The starting design was a 63-residue helical minibinder set against an exonuclease domain-containing protein from Actinomycetota.

Target sequence: MSHHDYITLPHPRSTVQSMTSQELSTSTKTMRNVSFAVVDFETTGLNPEIDRIVQLAAVIVNGDGDIIDSFDTIVKPENPDEYQHGAEHIHGISAEQVSSGMPLRLALEKLWDISAGNVFTAHNAQFDLGFLHAESERVGINDHVEVHIDTLELSRRTTGADNTRRHNLLALCEHYGIERDKVHDAKSDATATAQLLMHLMKEIGVETPDQVAELFAP

Starting binder sequence: MSKELKEEAREIWNSYDEKKKEKIIQQYKKYSGDEEDLSEEELFSELNDPFYEVVLFYDDRKQ

Co-folded model of the target and the binder:
């Protein structure tokens, strides 16, 4: 009889891992069968050491650009007595909405569940990865992301010698004609980033699953 | 971003001395991933919302 009797739940000390580049090259035959977890966070500020996630979203898009799943929630940080509300003028989420949000641990567990087997993707990904790490530490979740795609970095690859193009999401949406339903809504921005990824893959020339590793950020 | 928020960001920015302005520019570079040295006119361009956002996040009145 096993001394770890938790076969119906993920092992507490394990983490859901994103796909490796080797798994991508050997496990799929068409771009339709490659998928990306496009993540966006709305936060109370810019410093993951002191600021908190108040909304998160993941949009699952395949290599053909079909959105095949999504998750989004307003997030209630741990230790609500220590929470300092901020940036409502940017994200539009009230302190009352945050106080009624999904508890952070549950929100992160759901984020990882939907992200399993998908390539983690974000625009200016170091921002989102920093918040993911800080919030994961607060709730004791392992936040290991082995490989990821950063659509800002990909945009830099496509400009070549022309340094005049801005790489922020708004500017790129204008450039590619991508519509957003609501700016600074995590799901809307994640959806726009997913569409942006499709444009960038086409420009870089990634057409088959074995080429997807070329998109990984350093 | 609304026109009203952009006007508020300009007012906040104009209230800062040069040392604070430089700190905000460094925060903008980290937040946006844009490492270019931009003029004030370029920072406040219409499609450069991340700069306006950093000015609004870094508002001392909200710390």
């Amino acid at each position: 009889m096993s001394h770890h009797d938790y076969i119906t739940l993920p092992h507490p000390r394990s983490t859901v891992q994103s796909m490796t580049s080797q798994e991508l090259s050997t496990s799929t035959k068409t771009m339709r069968n490659v998928s990306f977890a496009v993540v966006d966070f709305e936060t109370t500020g810019l410093n993951p050491e002191i600021d908190r996630i108040v909304q998160l979203a993941a949009v699952i898009v395949n290599g053909d650009g079909d959105i095949i799943d999504s998750f989004d929630t307003i997030v209630k940080p741990e230790n609500p007595d220590e929470y300092q509300h901020g940036a409502e003028h940017i994200h539009g989420i009230s302190a009352e909405q945050v106080s009624s949000g999904m508890p952070l641990r549950l929100a992160l567990e759901k984020l990882w569940d939907i992200s399993a087997g998908n390539v983690f993707t974000a625009h200016n990904a170091q921002f989102d990865l920093g918040f993911l790490h800080a919030e994961s530490e607060r709730v004791g979740i392992n936040d290991h992301v082995e490989v990821h795609i950063d659509t800002l970095e990909l945009s830099r690859r496509t400009t070549g010698a022309d340094n005049t193009r801005r790489h922020n999401l708004l500017a790129l949406c204008e450039h590619y004609g991508i519509e957003r339903d609501k700016v600074h809504d995590a799901k809307s921005d994640a959806t726009a980033t997913a569409q942006l990824l499709m444009h960038l893959m086409k420009e870089i020339g990634v057409e088959t699953p074995d080429q997807v590793a070329e998109l990984f950020a350093p | 971003m609304s026109k009203e928020l952009k006007e508020e960001a300009r007012e906040i920015w104009n209230s800062y001395d040069e040392k604070k302005k430089e700190k905000i520019i460094q925060q903008y570079k980290k937040y946006s991933g844009d490492e270019e040295d931009l003029s004030e006119e370029e920072l406040f361009s219409e499609l450069n919302d991340p700069f306006y956002e950093v000015v609004l996040f870094y508002d001392d009145r909200k710390q």

The binder's fourth helix lay across a largely nonpolar patch of the target, with F57 against target T44, G45, L46, A87 and I90, and E53 reaching target H184. Y31, on the second helix, rested on target L46 and F127. In the binder's loops, D34 formed a salt bridge with target R166, and L47 sat against target L170, A171 and E174. All structures and binding outcomes here were computational predictions, with no experimental measurements behind them.

## Trial 1: E46->A

Binder E46, a loop residue, only grazed target L170. With alanine there, the design matched the baseline in silico, and the change was not kept. A46 was just as peripheral, suggesting that the glutamate had contributed little.

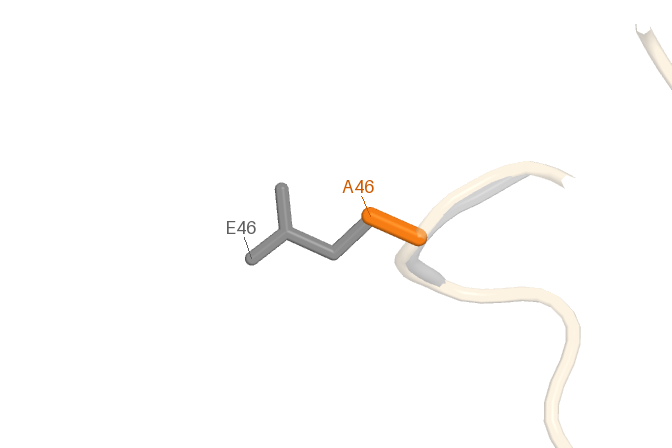
E46->A, with no target residue near enough to draw; close-ups show the old side chain in gray, the new one in orange and target residues in blue. Throughout, dashed lines are the polar contacts of just the one model drawn; the discussion ignores those that don't recur across predictions.

## Trial 2: K30->W

On the second helix, binder K30 made only a glancing contact with target N124. The tryptophan variant outperformed the baseline in silico and replaced it. W30 packed against target P48, Q126 and F127 and hydrogen-bonded to the backbone of target L46, while its own backbone bonded to N124. The indole probably suited this site because it offers both a broad nonpolar face and an NH donor.

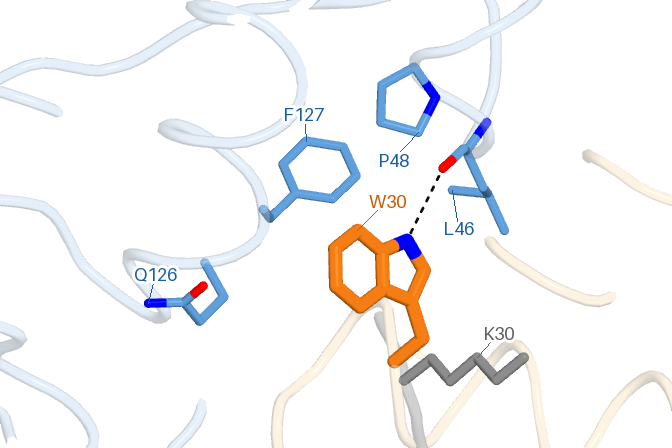
K30->W beside target L46, P48, Q126 and F127.

## Trial 3: L47->D

Binder L47 lay against target L170, A171 and E174, with its backbone hydrogen-bonded to target N168. Aspartate underperformed in silico, so leucine stayed. D47 formed a salt bridge with target R166 but gave up the leucine's contacts. Elsewhere, binder E35 paired with target R156, and W30 slipped off target P48. The new charge pairs apparently could not repay the lost packing and hydrogen bond.

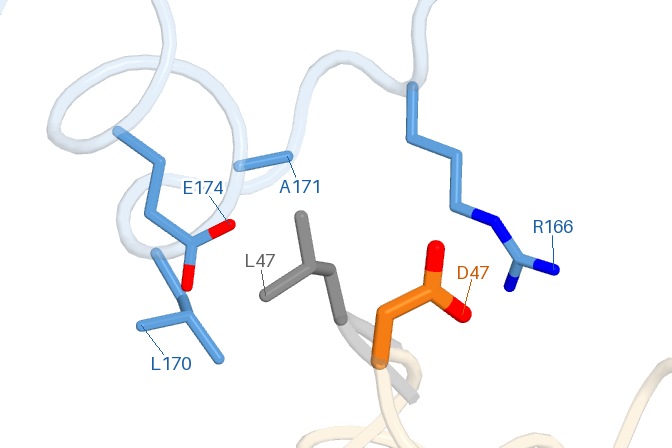
L47->D with target R166, L170, A171 and E174.

## Trial 4: F57->M

The ring of binder F57, on the fourth helix, covered target T44, G45, L46, A87 and I90. In silico, methionine outperformed it, and this design became the baseline. M57 held on to L46, A87 and I90 but left T44 and G45, while binder K62 gained packing on target I50 and a salt bridge with target D51. A flexible nonpolar chain may have fitted this patch more comfortably than a rigid ring, even though it touched less of it.

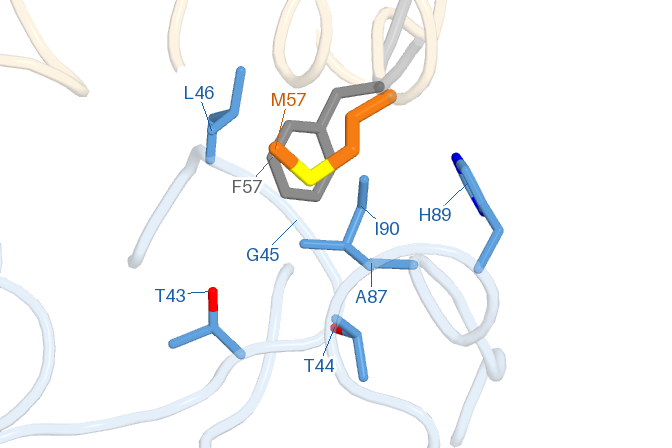
F57->M among target T43, T44, G45, L46, A87, H89 and I90.

## Trial 5: K62->G

Near the binder's C-terminus, K62 leaned on target I50 and D51, paired with the charge of D51 and made a backbone hydrogen bond to target N47. Glycine left the design level with the baseline in silico and was not adopted. G62 had no lasting contact, but binder D60 bonded to the backbone of target A87 and packed on H89, and binder R61 bonded to the backbone of target T44. The tail seemed able to trade one set of contacts for another.

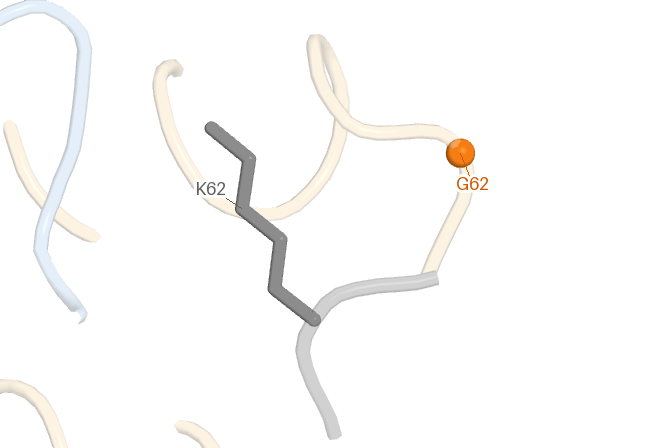
K62->G, with the old binder overlaid on the new pose and no target residue within drawing range.

## Trial 6: L47->R

In the baseline, binder L47 packed on target L170 and E174 and kept its backbone bond to target N168. The arginine design underperformed in silico and was dropped. R47 made a salt bridge with E174 but lost the packing and the backbone bond. As with aspartate, a charge pair seemed a poor exchange for leucine's fit.

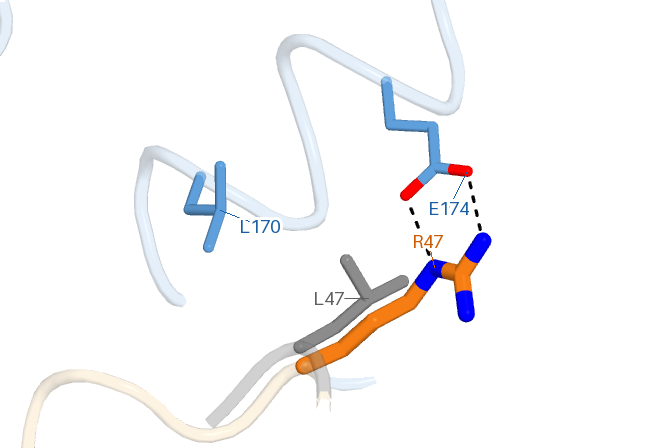
L47->R next to target L170 and E174.

## Trial 7: M57->Y

Binder M57 sat against target L46, A87 and I90. Tyrosine underperformed it by a wide margin in silico, and methionine remained. Y57 regained T44 and G45, reproducing phenylalanine's footprint, while binder K62 lost its hold on target I50 and D51. That loss is an unlikely explanation, since removing the lysine had been neutral. More plausibly, the rigid ring and added hydroxyl were hard to accommodate against this patch.

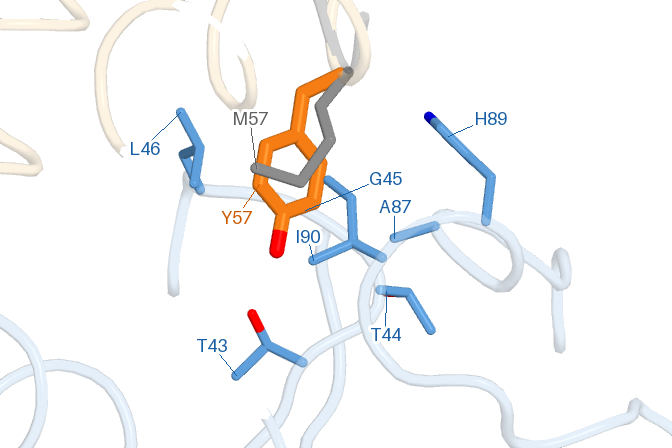
M57->Y among target T43, T44, G45, L46, A87, H89 and I90.

## Trial 8: D34->V

From the loop after the second helix, binder D34 formed a salt bridge with target R166. Valine underperformed in silico and was set aside. V34 merely brushed target R156; binder E36 picked up a salt bridge with that arginine, and K62 came away from target I50. An acid probably belonged here, facing a positively charged surface to which valine offered little.

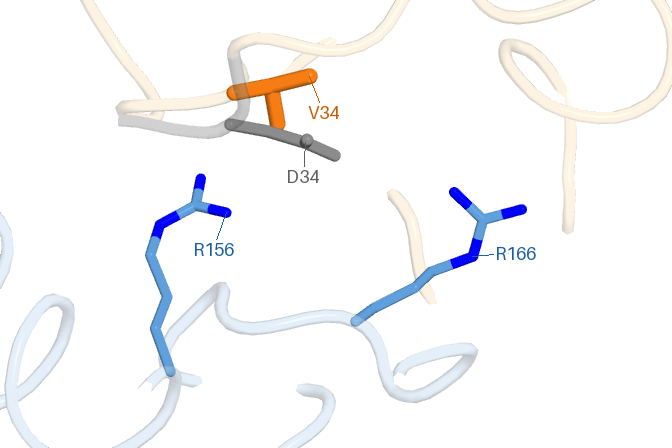
D34->V near target R156 and R166.

## Trial 9: L47->E

This change again replaced the binder leucine that packed on target L170 and E174 and bonded through its backbone to N168. The design underperformed in silico, leaving the baseline as it was. E47 only skimmed those residues, and may have been repelled by E174. With charges of both signs faring worse, the shared cause was probably the loss of nonpolar packing and the accompanying backbone bond.

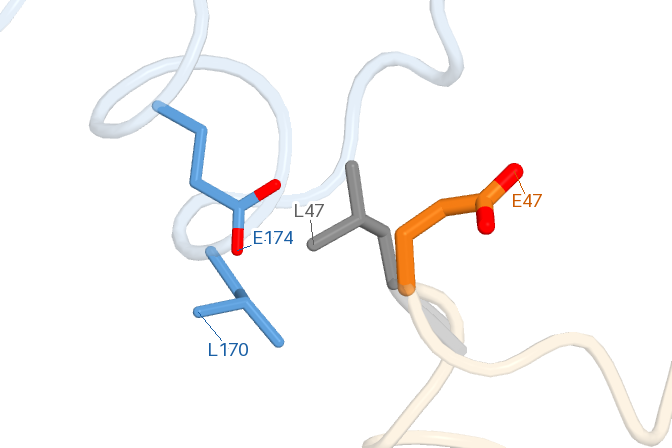
L47->E alongside target L170 and E174.

## Trial 10: M1->L

The binder's first residue, M1, was in faint contact with target I90. Leucine made no appreciable difference in silico and was not carried forward. L1 was equally marginal, as might be expected of a chain end at the rim of the interface.

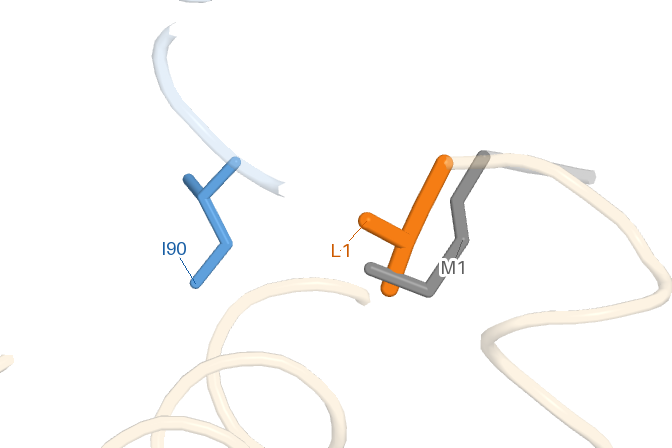
M1->L near target I90.

## Trial 11: E36->D

Binder E36, another loop acid, was paired with target R166. The shorter aspartate performed on a par with it in silico, so glutamate stayed. D36 kept the salt bridge, suggesting that the loop could absorb a small difference in side-chain length.

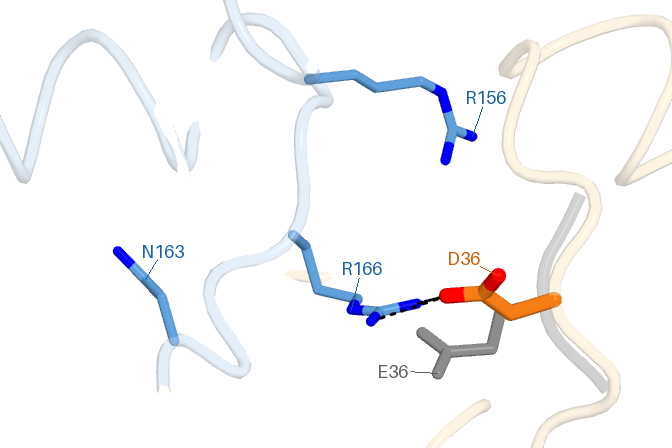
E36->D with target R156, N163 and R166.

## Trial 12: V54->M

Binder V54, on the fourth helix, packed against target L46. With methionine, the design heavily underperformed the baseline in silico and was discarded. M54 still packed on L46, but binder W30 lost its bond to that residue's backbone and its contact with target P48, and binder L47 lost its bond to target N168. New contacts from binder D34 to target R166 and H167, and from E35 to target R156, did not compensate. The longer side chain likely pushed the binder out of its seating.

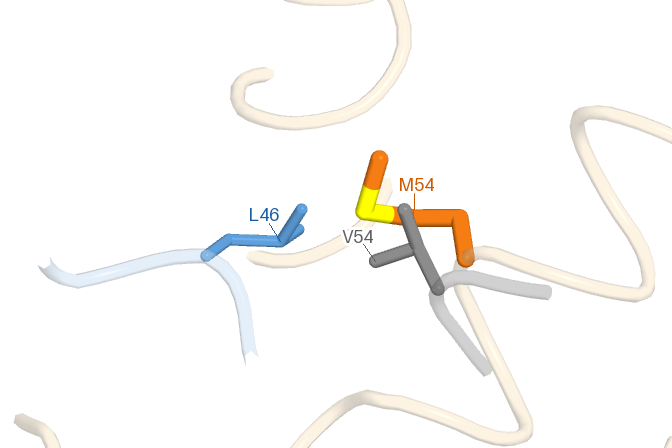
V54->M against target L46.

## Trial 13: V54->A

The same binder valine, resting on target L46, was shortened to alanine. This design outperformed the baseline in silico and took its place. A54 hardly reached L46, and no new contact accounted for the gain. Together with the methionine result, this suggested that space was tight. Alanine's greater helix propensity than valine may also have helped.

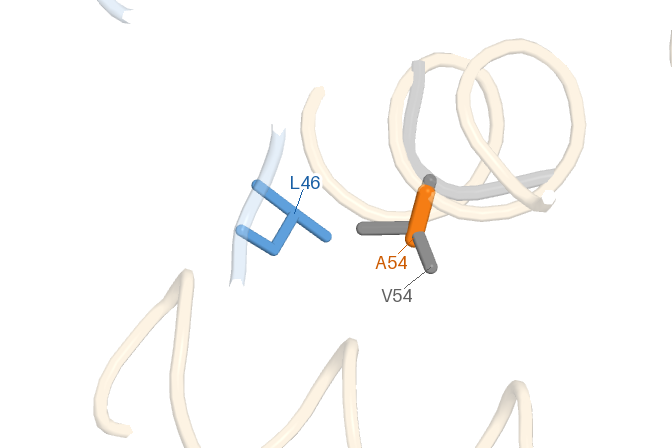
V54->A facing target L46.

## Trial 14: E53->D

From the fourth helix, binder E53 packed on target I90 and H184 and hydrogen-bonded to the histidine. In silico, aspartate underperformed, and glutamate was retained. D53 preserved the hydrogen bond and the I90 contact but no longer packed on H184. The shorter reach probably mattered, and aspartate is also less favorable in a helix.

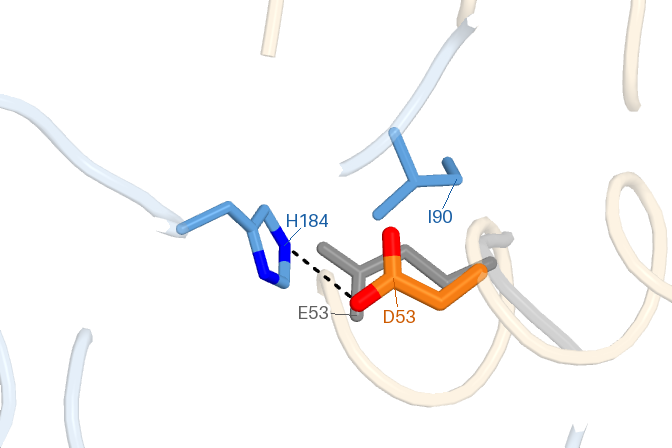
E53->D with target I90 and H184.

## Trial 15: W30->A

Binder W30 packed on target P48, Q126 and F127 and hydrogen-bonded to target L46 and N124. Cutting it back to alanine gave a design that underperformed in silico, so tryptophan stayed. A30 kept only its backbone bond to N124, supporting the view that the indole's own contacts had supplied the earlier gain.

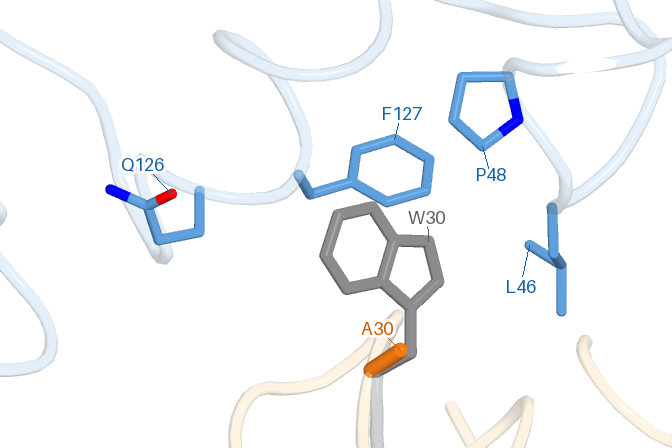
W30->A beside target L46, P48, Q126 and F127.

## The resulting design

The best design carried K30->W/V54->A/F57->M. It far outperformed the starting design in silico, and its interface was predicted with confidence.

Final binder sequence: MSKELKEEAREIWNSYDEKKKEKIIQQYKWYSGDEEDLSEEELFSELNDPFYEAVLMYDDRKQ

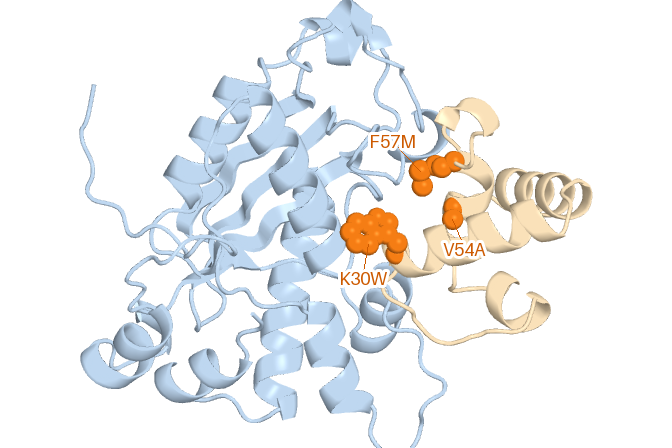
The whole final complex, with the target in pale blue, the binder in pale orange and the side chains that differ from the start as orange spheres.

## What the target wanted

The predictions favored a binder that wrapped target L46 without crowding it. That meant tryptophan at binder position 30 to reach target P48, Q126 and F127 and bond to the L46 backbone, a small residue at 54, and flexible, nonpolar methionine at 57 against target L46, A87 and I90. Binder Y31 also packed on target L46 and F127, though it was never varied.

Beyond that patch, the predictions favored leucine at binder position 47 against target L170, an acid at 34 facing target R166, and glutamate's full length at 53 for target H184. Binder positions 1, 36, 46 and 62 tolerated the changes tried. The features to avoid were bulk at 54, an aromatic ring at 57 (especially tyrosine), a charge at 47, and trimming the side chains at 30 or 53. New salt bridges did not rescue the designs that had lost packing and backbone hydrogen bonds.